# Fitting a minibinder to a nematode glutathione S-transferase

How can a small helical protein cover exposed aromatic rings while satisfying the charged side chains around them? That is the problem posed by this site on the C-terminal domain of probable glutathione S-transferase 9 from Caenorhabditis elegans. All structures and binding outcomes here are computed predictions, not assay results.

Target: SSWEEAQVDALGDQFKDYRVEARPFFRAKMGFSDGDVDQLYKDLFVPAFNKMYSIFTESLKSSGSGFLVGDSLTWMDLAIAQHSADLLEADGKILDTFLEMKDHQKKIHSIPNVKKWIEKRPVTSR

Starting binder, 93 residues: HKKSALEILKEYEKEIEEKAKEKLKELGDSPPDKRAKKMIIDFADDSLDFLREMKSSASSLESSGSLTEAQRDMFVAYGKGEPFDFEILLDVV

This is the structural model for those sequences.
Amino acid sequence: SSWEEAQVDALGDQFKDYRVEARPFFRAKMGFSDGDVDQLYKDLFVPAFNKMYSIFTESLKSSGSGFLVGDSLTWMDLAIAQHSADLLEADGKILDTFLEMKDHQKKIHSIPNVKKWIEKRPVTSR
Amino acid sequence: HKKSALEILKEYEKEIEEKAKEKLKELGDSPPDKRAKKMIIDFADDSLDFLREMKSSASSLESSGSLTEAQRDMFVAYGKGEPFDFEILLDVV
Repeated sequence: SSWEEAQVDALGDQFKDYRVEARPFFRAKMGFSDGDVDQLYKDLFVPAFNKMYSIFTESLKSSGSGFLVGDSLTWMDLAIAQHSADLLEADGKILDTFLEMKDHQKKIHSIPNVKKWIEKRPVTSR
Repeated sequence: HKKSALEILKEYEKEIEEKAKEKLKELGDSPPDKRAKKMIIDFADDSLDFLREMKSSASSLESSGSLTEAQRDMFVAYGKGEPFDFEILLDVV
């Protein structure tokens, strides 16, 4: 529905804002820029991560379906599930305060057609 | 000659654009098809925005003369995820 499309669009905007806010941390962590990685983690990543994951958690609670919006898979489910998987690979405890998002990642990557692709995906460091 | 990280990231963008165009041509105007078109466009736009950011980082390192082979490999590997994830969407819509 158009209401559900608007909800997906809003989550996409939040994801884009998160990437902008956390970008200096990720660049420094990967060695692409100078910076105090620990300070950037605390000052930029943590606030941006908590803001986005709180919003996405509320979307999961509101839908009640295990998907972010409505009762079916959208591009936002794929995008955030992969991002969650990348964060969990780097820090297995990072989603302890957002268990719904951890469960979401498992659900999305367990969908048979998605799982088939995920098993083929090259593993890279983040 | 070997491709730079920037050249490879541009190839990923082209791959996403070409695959999106091909899939959009297959879809019609039914409500399910309109929904699929919007998801394809939205994910492609997100992936292209991300790759644009990656290109900026690669360009910065090339300008500084500091792009190591390990950093090049890292850009290539990380950027490869975007066309791969886009393929997942195209298969499940």

The binder meets the target with its second and third helices. Each candidate is made from the running best and compared with it.

## Helix 2 and the outlying contacts

Would p.Phe50Leu likely compromise the binder's hold on the target?

Result: Unlikely; the hold would probably tighten. Binder Phe50 only grazes target Arg19, whereas leucine packs against it, perhaps fitting the arginine's hydrocarbon stem better. Binder Phe84 also gains contact with target Pro122. The mutation is kept.

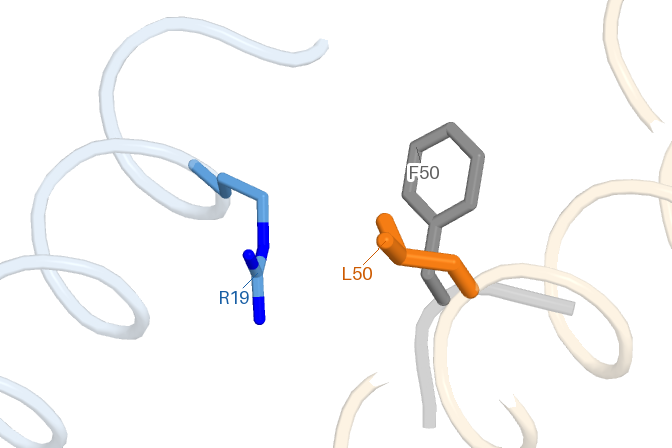
Binder p.Phe50Leu beside target Arg19, with the old side chain gray, the new one orange and target residues blue. In every panel, a dashed line is a polar contact in that particular model; the description keeps to bonds found in a majority of the models.

Is the interaction likely to be reinforced by p.Val92Ser?

Result: No, likely badly undermined. Binder Val92 rests on target Leu73, but the serine's backbone hydrogen-bonds to target Arg27 in a shifted pose. Contacts with target Glu5, Asp9 and Thr74 are lost too.

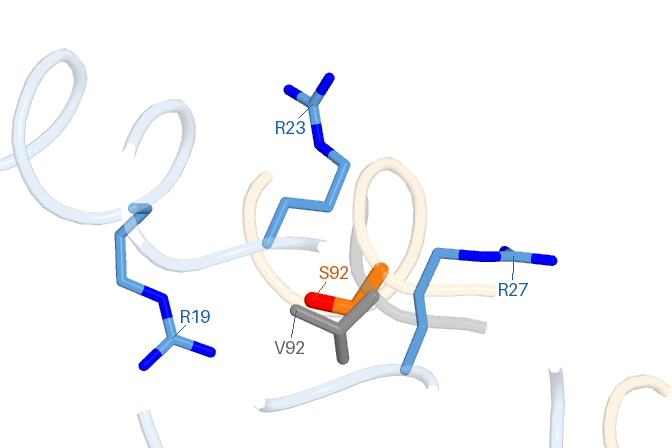
Binder p.Val92Ser near target Arg19, Arg23 and Arg27, with the old binder overlaid on the new pose.

Do p.Lys38Arg and p.Leu61Ser undermine what the running best already does well?

Result: Yes, severely, according to the prediction. Binder Lys38 forms a salt bridge with target Asp9 and touches Glu5, while binder Leu61 brushes target Phe32. The candidate has no reliable pose, so contacts cannot explain the loss.

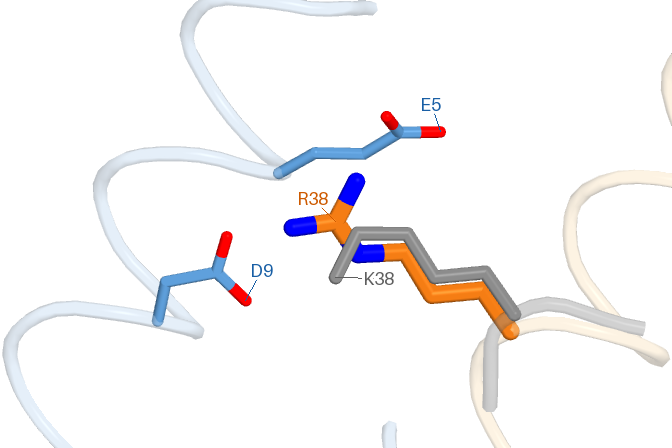
Binder p.Lys38Arg near target Glu5 and Asp9, overlaid on the earlier pose.

Does combining p.Met39Asn, p.Ser57Asp and p.Val92Ser enhance binding?

Result: Yes, it enhances predicted binding. Binder Asn39 keeps methionine's contact with target Thr74 and trades packing on Trp75 for a hydrogen bond to its backbone. Binder Asp57 replaces a hydrogen bond to target Arg27 with salt bridges to Arg23 and Arg27, and touches Phe32. Binder Ser92 makes only glancing contacts. Since it fares poorly alone, the other mutations plausibly compensate. All three carry forward.

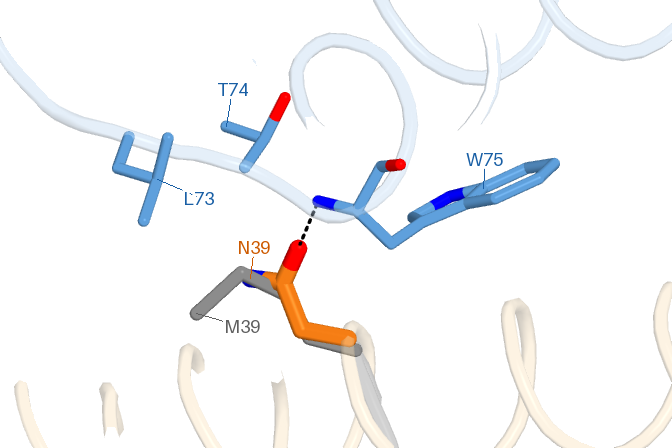
Binder p.Met39Asn beside target Leu73, Thr74 and Trp75.

Compared with the running best, does the version with p.Asp42Glu and p.Asp46Gly bind better?

Result: No, predicted binding declines sharply, and no dependable pose emerges. Both binder aspartates lie against target Trp75, with Asp42 near the like-charged target Asp9 and Asp46 paired with target Arg19. Glutamate keeps the unfavorable charge, while glycine removes the salt bridge and may loosen the helix. Either could contribute.

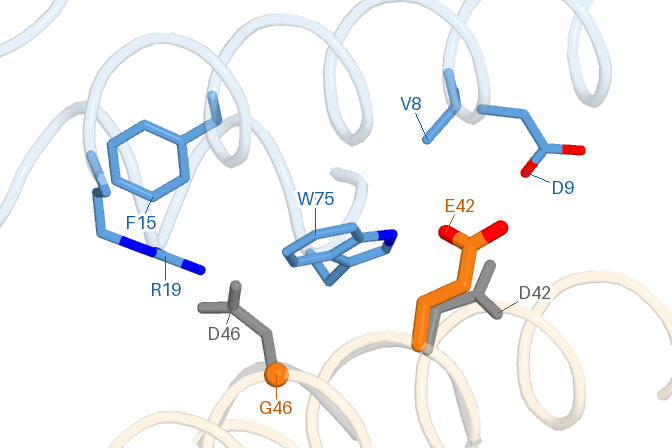
Binder p.Asp42Glu and p.Asp46Gly near target Asp9, Arg19 and Trp75, overlaid on the earlier pose.

## Around the target's aromatic rings

Is the candidate with p.Phe84Ser and p.Asp91Ser an improvement or a regression?

Result: A large predicted regression. Binder Phe84 covers target Trp117, Lys120, Arg121 and Pro122, a surface serine hardly reaches. Binder Asp91 hydrogen-bonds to target Asn113 and Trp117 and pairs with Lys116, but Ser91 retains only a backbone bond to Asn113. Both substitutions thin out the same patch.

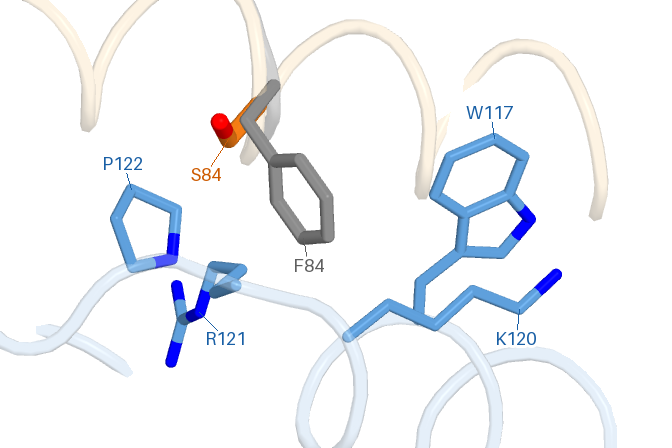
Binder p.Phe84Ser beside target Trp117, Lys120, Arg121 and Pro122.

Would p.Asp42Phe with p.Asp91Ser likely compromise the hold?

Result: Yes, likely by a wide margin. Binder Phe42 removes the charge conflict and packs against target Asp9 and Trp75, but binder Lys38 switches its salt bridge from target Asp9 to Glu5. Binder Ser91 keeps its bond to target Trp117 while losing Asn113 and Lys116. Serine here is a recurring suspect, though never tested alone.

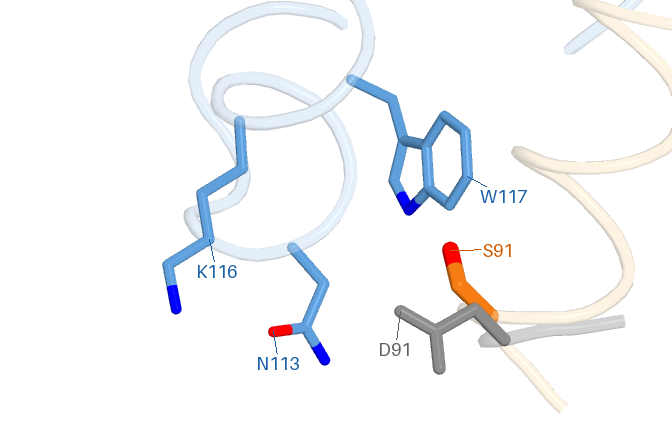
Binder p.Asp91Ser beside target Asn113, Lys116 and Trp117.

Is the interaction likely to be reinforced by p.Phe43Leu?

Result: No, likely greatly weakened. Binder Phe43 sits against target Trp75, and with leucine the complex cannot be placed with confidence. Hydrophobicity alone seems insufficient; the ring's size and flat shape may matter.

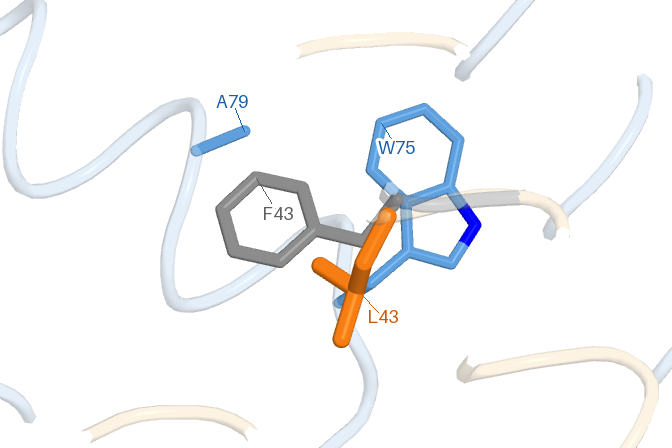
Binder p.Phe43Leu near target Trp75 and Ala79, overlaid on the earlier pose.

Does p.Phe75Tyr undermine what the running best does well?

Result: Yes, predicted binding is weaker. Either ring at binder position 75 meets target Phe32, and the added hydroxyl finds no target partner. Binder Gln71 gains contact with that same target residue as binder Asp57 loses it. These small changes do not clearly explain the decline.

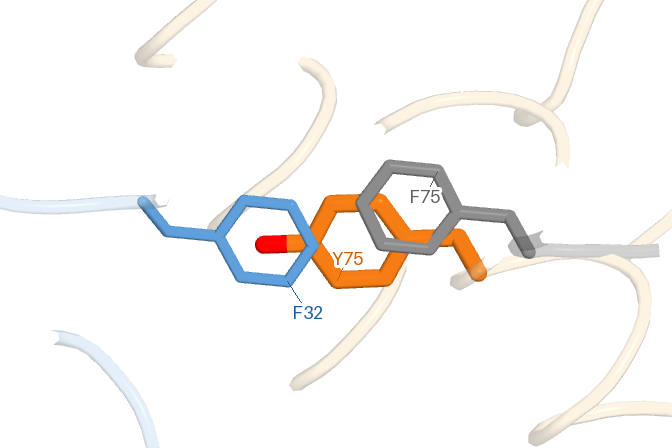
Binder p.Phe75Tyr beside target Phe32.

Do p.Asp42Ser and p.Phe84Tyr enhance binding?

Result: Yes, binding is predicted to strengthen. Binder Ser42 still touches target Trp75 without bringing negative charge near Asp9. Binder Tyr84 gives up target Lys120 but stays against Trp117, Arg121 and Pro122, adding hydrogen bonds to the backbone of Trp117 and Arg121. Both changes make chemical sense, though their shares cannot be separated. Both join the running best.

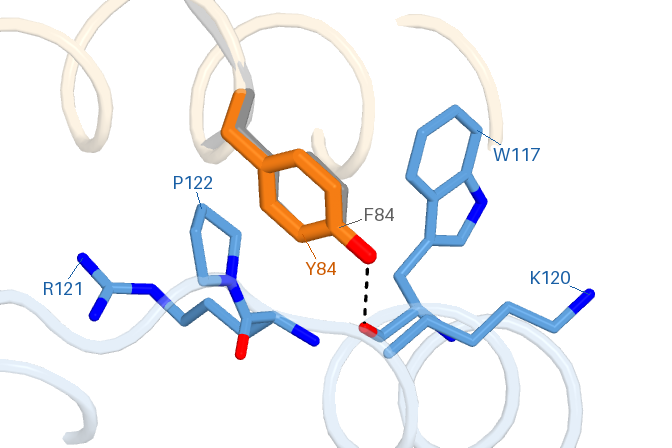
Binder p.Phe84Tyr beside target Trp117, Lys120, Arg121 and Pro122.

## Target Trp75 and its flanks

Against the running best, does the version with p.Asn39Ser, p.Leu61Val and p.Lys80Leu bind better?

Result: No, modelled binding falls steeply. Binder Ser39 loses asparagine's bond to the target Trp75 backbone, while binder Val61 still meets target Phe32. Binder position 80 moves from target Pro122 to Phe15 and Arg19 as the pose shifts, and binder Tyr84 loses its hydrogen bonds. No single mutation can be blamed.

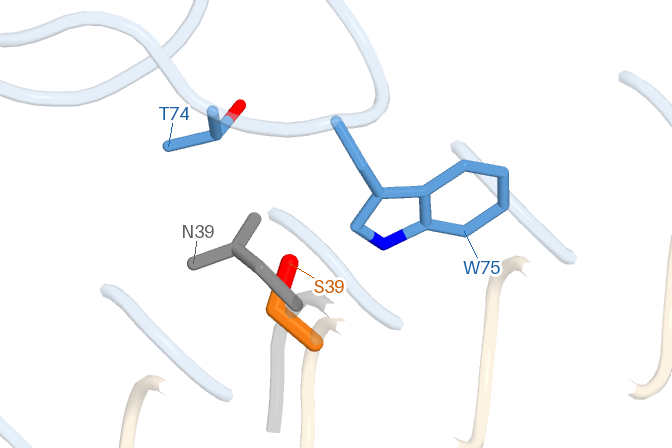
Binder p.Asn39Ser beside target Thr74 and Trp75.

Are p.Leu89Gln and p.Asp91Lys together an improvement or a regression?

Result: A major computed regression, with no trustworthy pose. Glutamine puts a polar amide where binder Leu89 nestles against target Trp75 and Leu78. Lysine reverses the charge where binder Asp91 hydrogen-bonds to target Asn113 and Trp117.

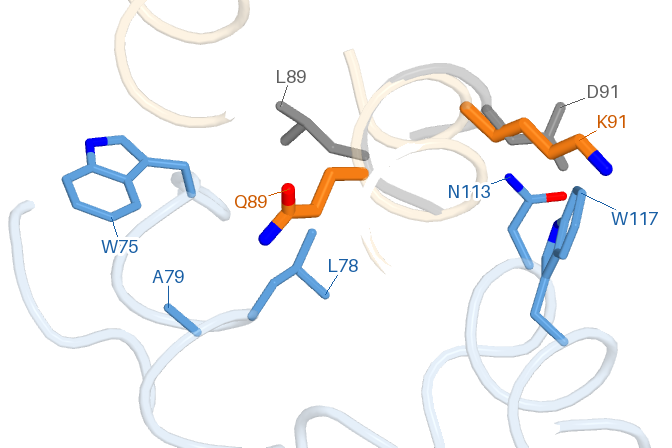
Binder p.Leu89Gln and p.Asp91Lys near target Trp75, Leu78, Asn113 and Trp117, overlaid on the earlier pose.

Would p.Leu89Gln alone likely compromise the hold?

Result: Yes, likely drastically. The pose is again uncertain, so this mutation suffices for a large loss, leaving the effect of binder Lys91 unknown. Burying an amide against target Trp75 and Leu78 probably costs hydration without repaying it.

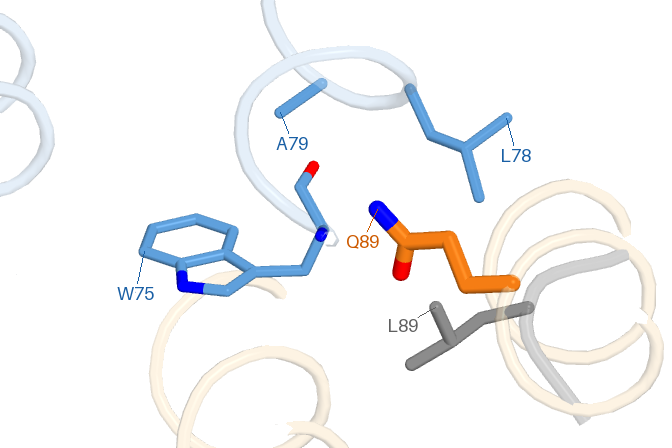
Binder p.Leu89Gln near target Trp75, Leu78 and Ala79, overlaid on the earlier pose.

Is the interaction likely to be reinforced by p.Phe43Tyr, p.Glu87Asp and p.Leu89Ile?

Result: No, likely much diminished. Binder Tyr43 keeps target Trp75 but exchanges Ala79 for Leu78. Binder Asp87 and Ile89 retain their predecessors' partners, although binder Lys80 leaves target Pro122. Such similar contacts do little to explain the drop; precise shape may be the issue.

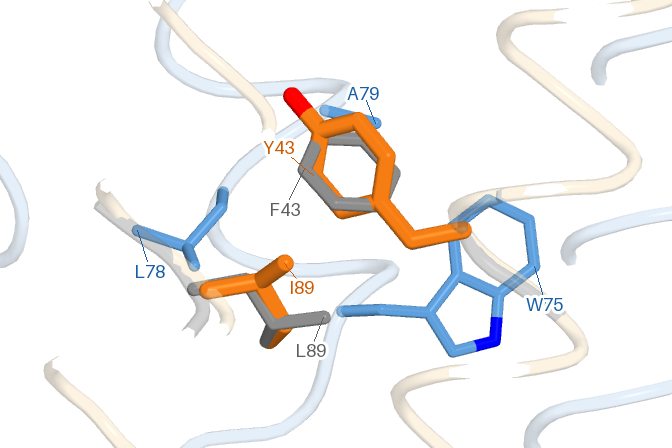
Binder p.Phe43Tyr and p.Leu89Ile beside target Trp75, Leu78 and Ala79.

Do p.Phe43Trp, p.Phe75Leu and p.Asp85Val undermine the running best's strengths?

Result: Yes, heavily in the prediction, which settles on no credible pose. Binder Trp43 may crowd target Trp75 and Ala79, binder Leu75 offers target Phe32 no ring, and binder Val85 cannot keep aspartate's salt bridge to target Arg121. Any could contribute.

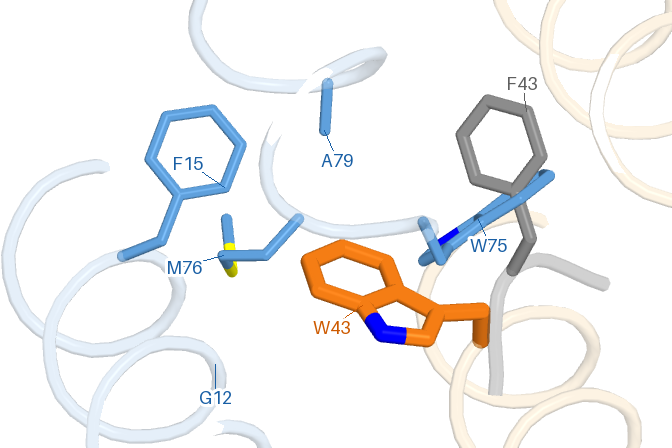
Binder p.Phe43Trp near target Phe15, Trp75 and Ala79, overlaid on the earlier pose.

Does p.Leu50Arg enhance binding?

Result: No, it greatly reduces expected binding. Like leucine, binder Arg50 lies against target Arg19, but it brings positive charges together. Repulsion is the likely cause.

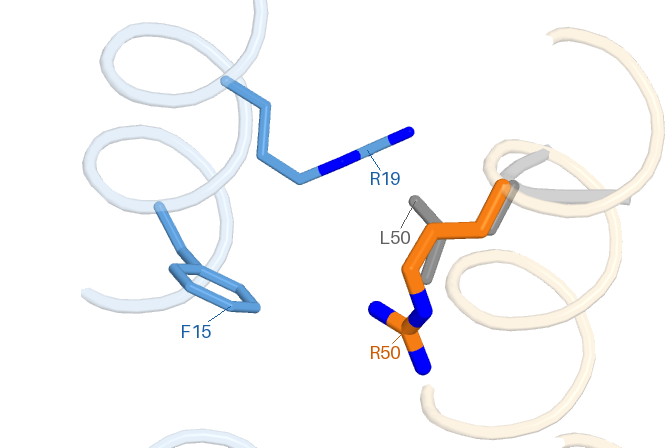
Binder p.Leu50Arg beside target Phe15 and Arg19.

## The whole interface

The best design carries p.Met39Asn, p.Asp42Ser, p.Phe50Leu, p.Ser57Asp, p.Phe84Tyr and p.Val92Ser. It is predicted to bind far better than the start, with a confidently modelled interface.

Final binder: HKKSALEILKEYEKEIEEKAKEKLKELGDSPPDKRAKKNIISFADDSLDLLREMKSDASSLESSGSLTEAQRDMFVAYGKGEPYDFEILLDSV

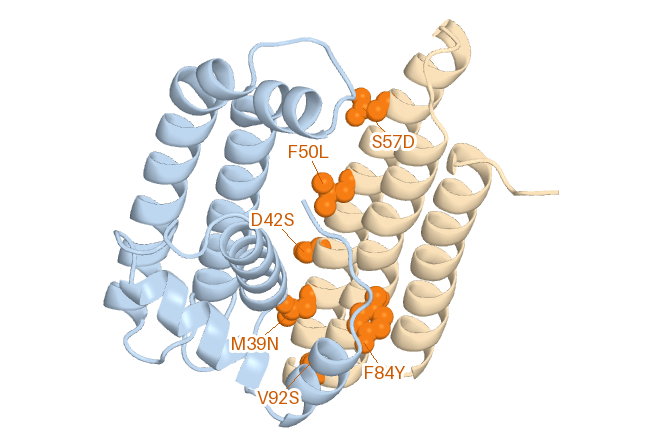
The final complex, with the target pale blue, the binder pale orange and mutated side chains as orange spheres.

The predictions favor closely fitted hydrophobic side chains: binder Phe43 and Leu89 against target Trp75, Phe75 against target Phe32, and Leu50 against target Arg19. Binder Ile88, never varied, adds packing around target Trp117.

Around these, they favor complementary charges, with binder Lys38 facing target Asp9 and binder aspartates 46, 49, 57 and 85 facing the target's basic residues. Binder Asn39, Tyr84 and Asp91 supply hydrogen bonds, and small, neutral Ser42 suits the space beside target Asp9. Support for these polar choices comes from combined mutations and modelled contacts.

On the binder, the predictions discourage positive charge at 50, a polar amide at 89, leucine at 43, tyrosine at 75, and serine at 92 without accompanying changes.